Designing a minibinder against the RapZ C-terminal domain-containing protein

The surface that the binder covered on its target, the RapZ C-terminal domain-containing protein, was part helix and part loop. A helical stretch presented a phenylalanine, a tryptophan and an arginine, while the loops supplied a lysine, another arginine and several smaller side chains. Nothing here was measured: every structure and outcome was computed.

Target sequence: MAVLFQSFGFKNGIPSDADFIFDVRCLPNPFWVESLRVHTGLEEPVIDFLKDDPAVTEMVSDISAFIEKWLPRFESAQRSYMTIAIGCTGGQHRSVYICKTLGELFTSKLERVQVRHRELHE

Starting binder sequence: MSEKQRIVWEMINYVDEIGDDAWYELYEEEKKENSDKEKIKMLKSELKILKKMHEFLMKILKALQ

Backbone model:
């Protein structure tokens, strides 16, 4: 069983092929901190900003618990892949950080974990 | 969440989208060899106004809670 974590920006449309979509725009937006604006959710300044926020930590924990609960049912339905899409406004900061963090959490638990950042140029 | 809170949240989302678009446009313009200085000045001014709008709407949302 494999999981794909996909970050996206709501301004650029919702991915049509996701099994679950989580809107994380209720979390603090690093974009309005000018020194963070130029960075992505993969870079230390944004990571430090987000990891210290209790709501961000709680959101990651809740999504993780949701995946652990529903993953066995996807396996029972003979699904080989579960796609979790995480969205923020521009797809640069909050969704990227959360996808990265979820990817790290599940890499030790699953055979295959993929992380894709739709709005980043990689 | 009340109707007023929902409307204020939608306003915040739109302001953030406009800001993100303005920032992307500014970032791309500043990378050009022959950048348009008037366009850059306008986009920086827009971002400044949008930041103030965002902060104001966040205050309204907090007051409604």
């Amino acid at each position: 069983m494999a999981v794909l974590f996909q970050s996206f920006g709501f301004k650029n449309g919702i991915p049509s092929d996701a099994d679950f979509i989580f809107d994380v725009r209720c979390l603090p937006n690093p974009f309005w901190v000018e020194s963070l604006r130029v960075h992505t959710g993969l870079e230390e300044p944004v990571i430090d900003f987000l990891k210290d926020d209790p709501a961000v930590t709680e959101m990651v924990s809740d999504i993780s618990a949701f995946i652990e609960k529903w993953l066995p049912r996807f396996e029972s339905a003979q699904r080989s892949y579960m796609t979790i899409a995480i969205g923020c406004t521009g797809g640069q900061h909050r969704s990227v950080y959360i996808c990265k963090t979820l990817g790290e959490l599940f890499t030790s638990k699953l055979e295959r974990v993929q992380v894709r950042h739709r709005e980043l140029h990689e | 969440m009340s109707e007023k809170q929902r409307i204020v949240w939608e306003m915040i989302n739109y302001v953030d989208e406009i800001g993100d678009d303005a920032w992307y446009e500014l970032y791309e313009e500043e990378k050009k060899e022959n950048s348009d200085k008037e366009k850059i000045k306008m986009l920086k001014s827009e971002l400044k106004i949008l930041k103030k709008m965002h902060e104001f709407l966040m205050k309204i949302l907090k007051a409604l809670q």

The 65-residue binder met this surface with two helices. On the first, Trp9 lay against target Cys26 and Asn13 against target Arg25, while Asp16 hydrogen-bonded to target Asn29 and Trp32. Binder Glu17, Asp20 and Asp21 gathered around target Lys11, and binder Trp23 rested on target Phe31, Arg37 and Val38. On the second helix, Leu47 met target Phe31, and Leu50, Lys51 and His54 surrounded target Trp32. Each mutant was made from, and compared with, the best design so far, called the reference.

1. Predicted binding after Trp23Ile was far worse than that of the reference. The tryptophan had spread across target Phe31, Arg37 and Val38, and with isoleucine the binder could not be placed reliably. A short, branched side chain probably could not cover the same surface.

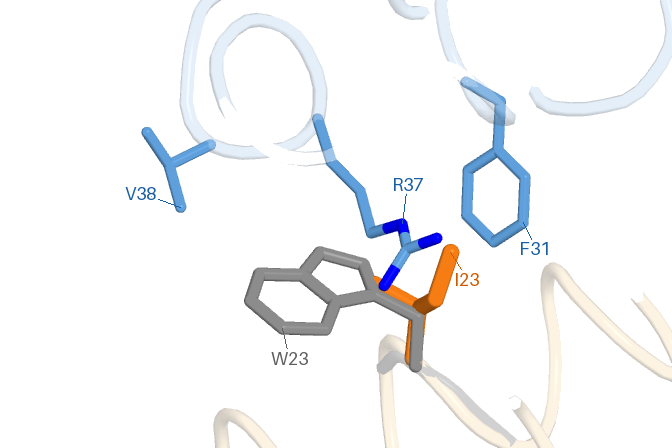
Trp23Ile laid onto the earlier design's pose, with the old side chain in gray, the new one in orange, and target Phe31, Arg37 and Val38 in blue. Here and below, any dashes link polar atoms that lie close in one sampled model; the text counts only contacts that most of the models share.

2. Modelled binding strength for the Lys51Tyr mutant seemed far lower than for the reference. The lysine had leaned on target Trp32, and the mutant gave no trustworthy complex. Lysine can lay its flexible carbon chain along a ring, where a rigid tyrosine may not have fitted.

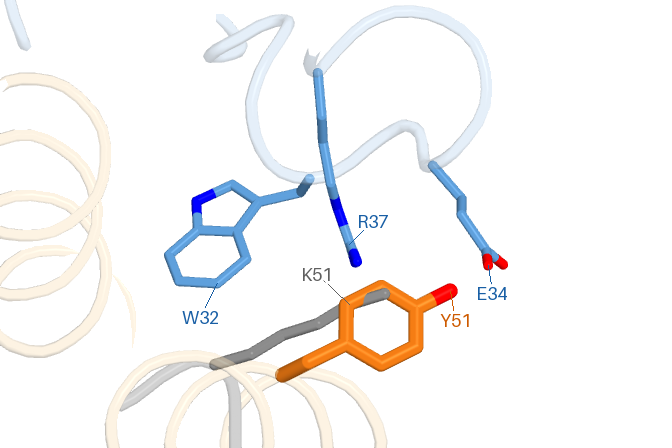
Lys51Tyr with target Trp32, Glu34 and Arg37.

3. Gly19Arg left predicted affinity greatly diminished versus the reference. This first-helix glycine had only grazed target Phe31 and Trp32, and with arginine no dependable binding mode emerged. The absence of a side chain may have left room for those rings.

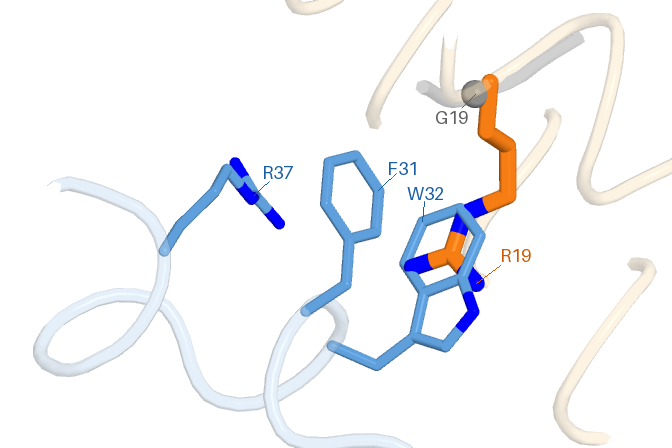
Gly19Arg laid onto the earlier design's pose, with target Phe31, Trp32 and Arg37.

4. The computed affinity of the Trp23Phe mutant, set against the reference, came out about even. Phenylalanine kept the contacts with target Phe31, Arg37 and Val38, suggesting that a smaller aromatic face was enough. The reference kept its tryptophan.

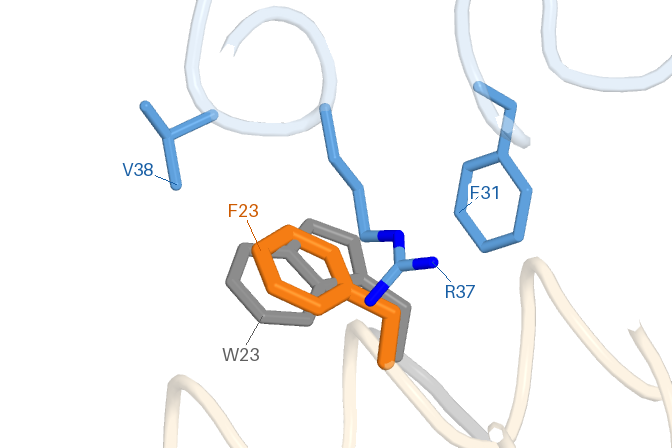
Trp23Phe with target Phe31, Arg37 and Val38.

5. Binding after Trp23Leu was predicted to be far worse than that of the reference. Tryptophan's packing against target Phe31, Arg37 and Val38 gave way to an uncertain placement of the binder. As with isoleucine, hydrophobicity alone apparently could not replace a flat ring.

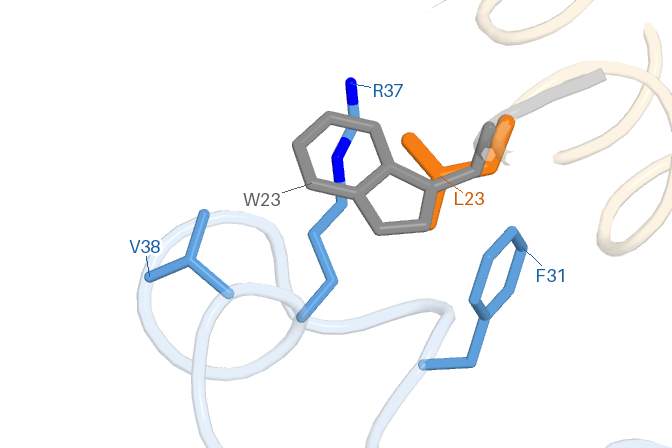
Trp23Leu with target Phe31, Arg37 and Val38.

6. Expected binding strength for the His54Val mutant seemed level with the reference, which stayed unchanged. Valine still touched target Trp32 but lacked histidine's hydrogen bond to it, and binder Asp16 stopped packing against that ring. The histidine's bond therefore appeared dispensable.

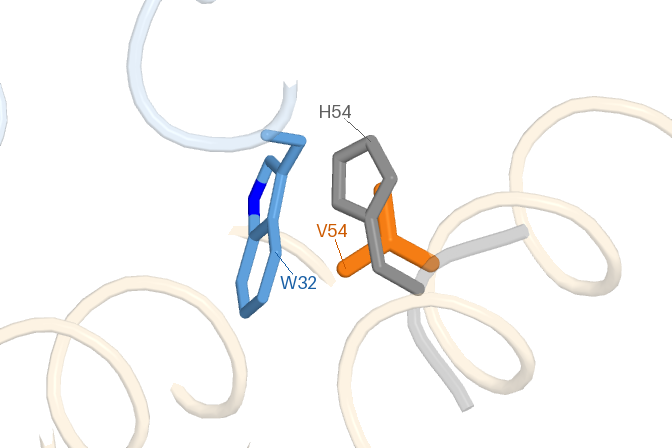
His54Val with target Trp32.

7. With Asn13Phe, predicted affinity improved over the reference. Both side chains lay against target Arg25, but an aromatic ring plausibly offered a broader face to the arginine's flat, charged end. Elsewhere, binder Val15 gained packing against target Trp32 as Asp16 lost it, and binder Glu17 left target Thr89. This mutant became the reference.

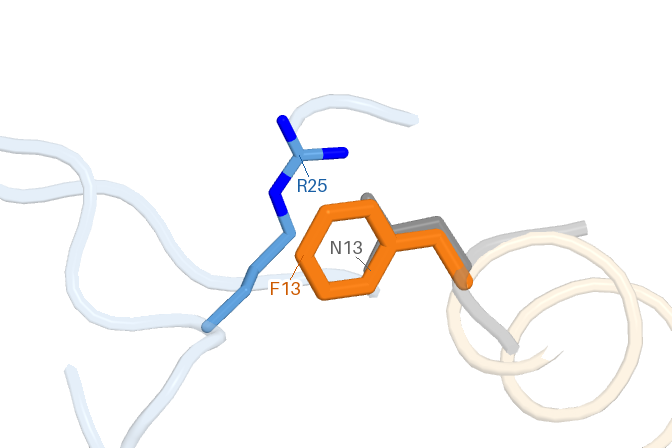
Asn13Phe with target Arg25.

8. The modelled affinity of the Phe13Ile mutant came out behind the new reference. Isoleucine still met target Arg25, and contacts formed from binder Trp9 to that arginine and from binder Glu17 to target Thr89. These apparently did not make up for the ring.

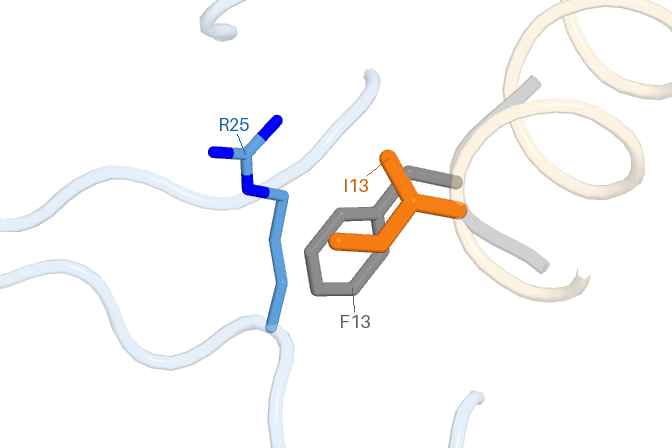
Phe13Ile with target Arg25.

9. Computed binding after Asp21Gln was worse than that of the reference. The aspartate had formed a salt bridge with target Lys11, whereas glutamine found no lasting partner on the target, and binder Glu17 also lost touch with the lysine. The negative charge probably helped hold Lys11 against the first helix.

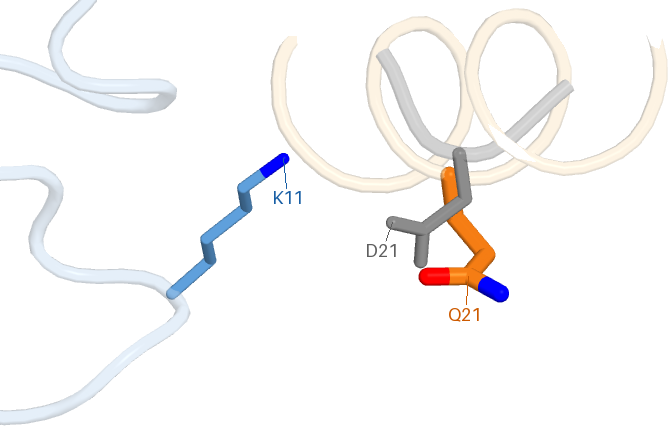
Asp21Gln with target Lys11.

10. Predicted binding strength for the Trp23Gln mutant seemed lower than for the reference. Glutamine kept contact with target Phe31 and Arg37 but no longer reached Val38. Its flexible, neutral side chain appeared to do only part of the ring's job.

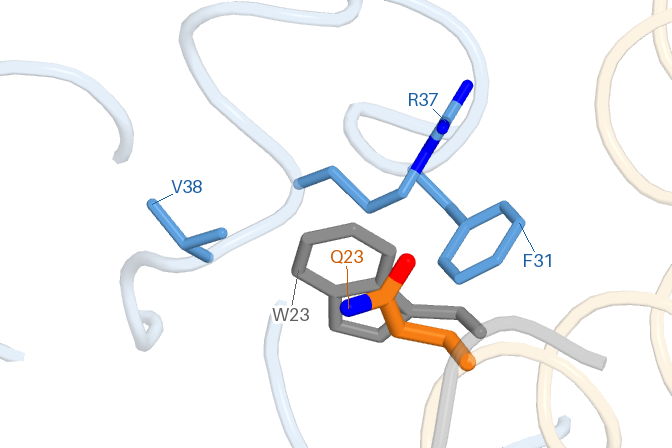
Trp23Gln with target Phe31, Arg37 and Val38.

11. With Asp16Tyr, expected affinity fell sharply versus the reference. The aspartate had hydrogen-bonded to target Asn29 and Trp32 while touching Thr89, and the mutant could not be positioned with confidence. Tyrosine probably could not reproduce those bonds in so small a space.

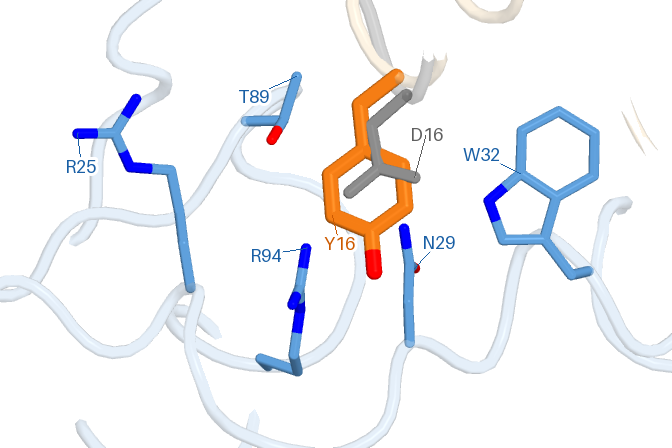
Asp16Tyr laid onto the earlier design's pose, with target Arg25, Asn29, Trp32, Thr89 and Arg94.

12. The predicted affinity of the Trp23Glu mutant, set against the reference, came out far behind. No convincing complex remained once glutamate replaced the ring on target Phe31, Arg37 and Val38. Since similarly shaped glutamine had cost less, burying a charge was the likely added penalty, despite the nearby arginine.

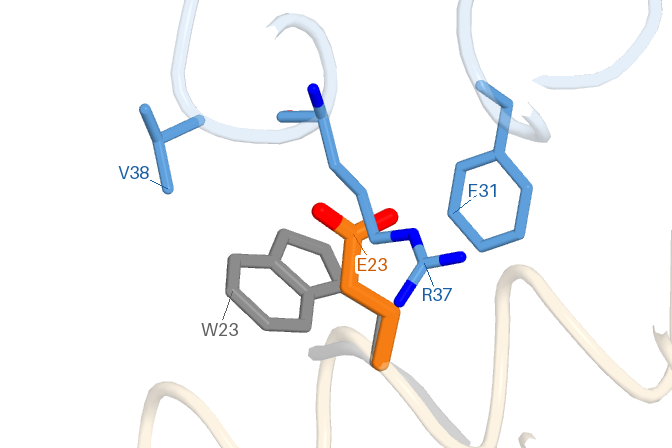
Trp23Glu laid onto the earlier design's pose, with target Phe31, Arg37 and Val38.

13. Modelled binding after Asp20Ile was better than that of the reference. Isoleucine gave up the salt bridge to target Lys11 but still lay against that residue, and it also reached target Phe31 and Thr89. The added nonpolar packing seemed to outweigh the lost charge pair, and the mutation was carried forward alongside Phe13.

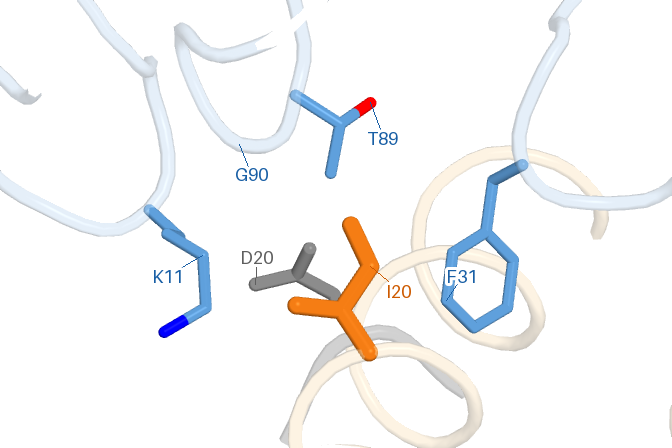
Asp20Ile with target Lys11, Phe31, Thr89 and Gly90.

14. Computed binding strength for the Tyr24Glu mutant seemed higher than for the reference. This first-helix tyrosine had merely brushed target Gln92, whereas glutamate formed a salt bridge with target Lys11. It may have restored the charge pairing surrendered at binder position 20. This mutant became the reference.

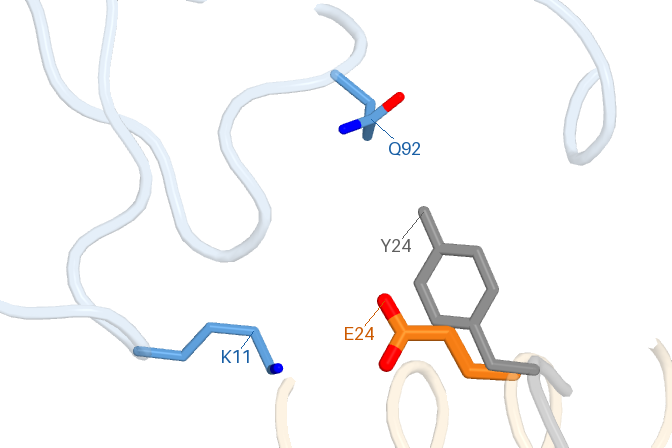
Tyr24Glu with target Lys11 and Gln92.

15. Trp23Met left predicted affinity diminished versus the reference. Like glutamine, methionine held on to target Phe31 and Arg37 but lost Val38. A flexible, uncharged chain perhaps adapted better than leucine or isoleucine had in the starting design, yet it still lacked a ring's breadth.

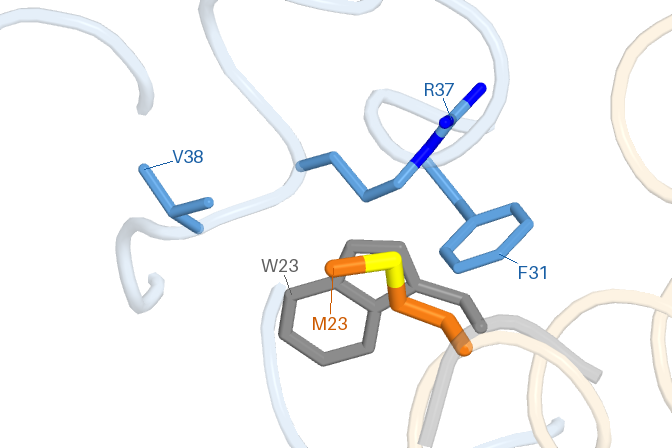
Trp23Met with target Phe31, Arg37 and Val38.

16. The expected affinity of the His54Asn mutant came out about even with the reference. Asparagine stayed against target Trp32 without the hydrogen bond, as valine had, again suggesting that this bond added little. Histidine was retained.

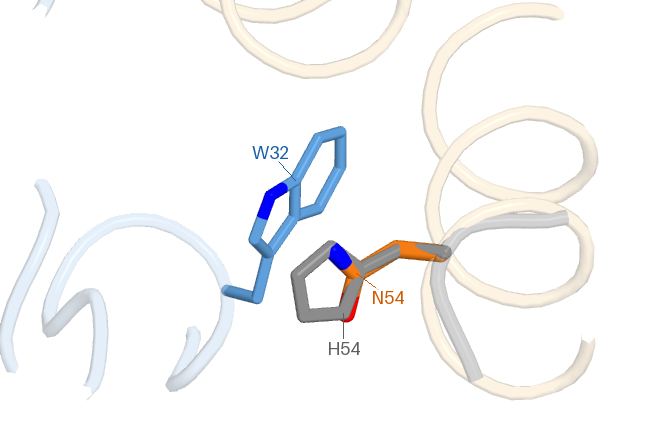
His54Asn with target Trp32.

17. Predicted binding after Phe13Asn, a return to the starting residue, was worse than that of the reference. Asparagine still touched target Arg25, but binder Val15 left target Trp32. Binder Asp16 shifted its packing from target Thr89 to Trp32, and binder Glu17 regained Thr89. The ring thus appeared to remain useful with Ile20 and Glu24 present.

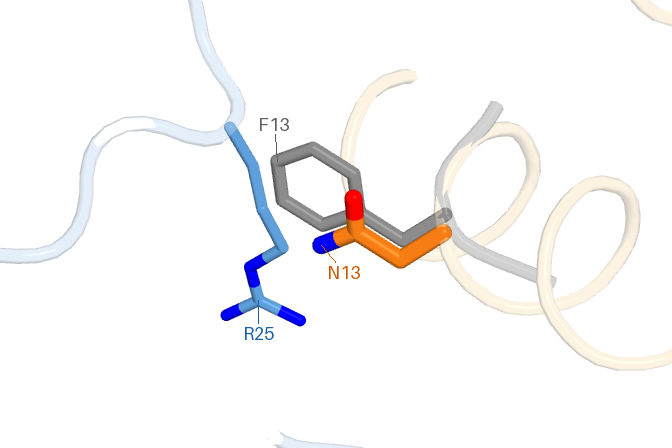
Phe13Asn with target Arg25.

18. Modelled binding strength for the Leu47Lys mutant seemed far lower than for the reference. Leucine had rested on target Phe31, whereas lysine brought a positive charge close to target Arg37, and binder Trp23 lost contact with target Val38. Repulsion and lost hydrophobic packing probably both contributed.

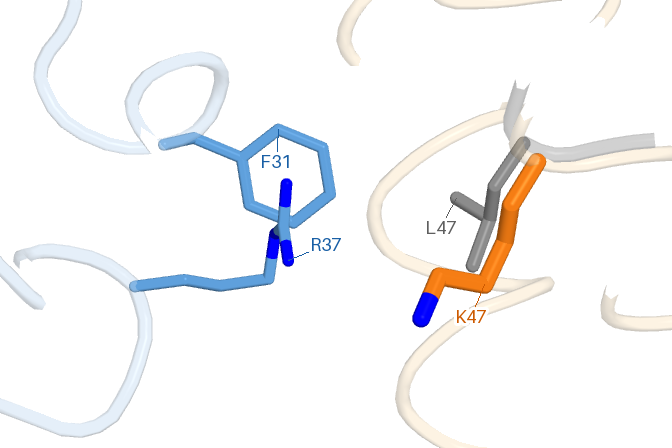
Leu47Lys with target Phe31 and Arg37.

19. With Asp16Ile, computed affinity was greatly diminished versus the reference. Isoleucine's side chain could not make the aspartate's hydrogen bonds to target Asn29 and Trp32, and no reliable bound arrangement was found. Together with the tyrosine result, this pointed to a need for a compact hydrogen-bond acceptor.

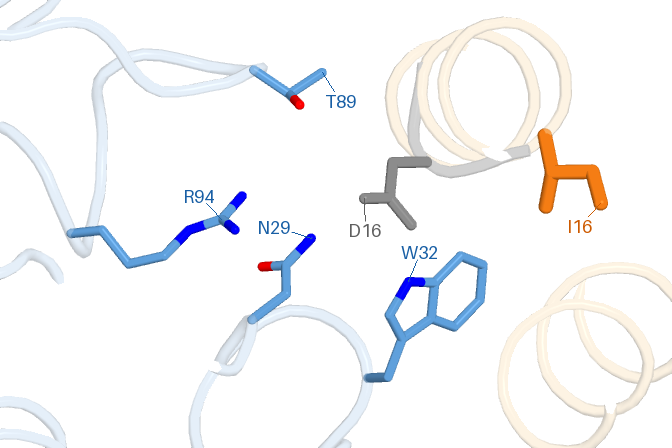
Asp16Ile laid onto the earlier design's pose, with target Asn29, Trp32, Thr89 and Arg94.

The best design overall combined Asn13Phe, Asp20Ile and Tyr24Glu, all on the first helix. It was predicted to bind far better than the starting design, and its interface was modelled with confidence.

Final binder sequence: MSEKQRIVWEMIFYVDEIGIDAWEELYEEEKKENSDKEKIKMLKSELKILKKMHEFLMKILKALQ

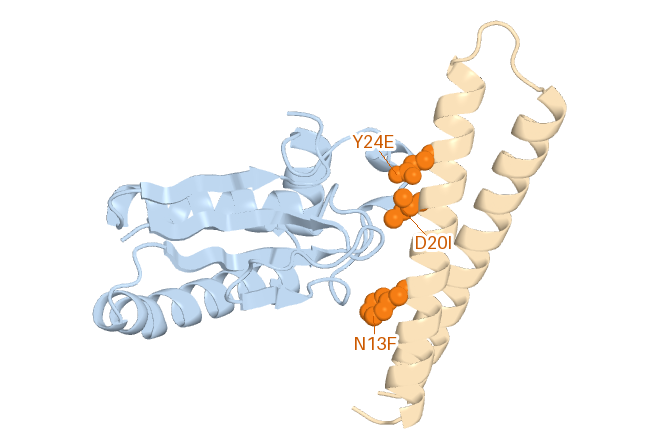
The whole final complex, with the target in pale blue, the binder in pale orange and the side chains that differ from the start as orange spheres.

The predictions favored a binder that fitted closely around target Phe31 and Trp32. That meant aspartate at binder position 16 for hydrogen bonds to target Asn29 and Trp32, tryptophan or phenylalanine at 23 to span target Phe31, Arg37 and Val38, and nonpolar leucine at 47. Binder Gly19 and Lys51 were also worth keeping, although each was compared with only one bulky replacement. Position 54 was more permissive, accepting histidine, valine or asparagine.

Against the target's loops, the predictions favored an aromatic ring at binder position 13 beside target Arg25, isoleucine at 20 to reach from target Lys11 to Phe31 and Thr89, and acidic residues at 21 and 24 to pair with that lysine. They argued against non-aromatic residues at binder positions 13 and 23, especially branched aliphatic or acidic ones at 23. They also disfavored bulky or nonpolar side chains at 16, loss of the charge at 21, and a positive charge at 47 near target Arg37.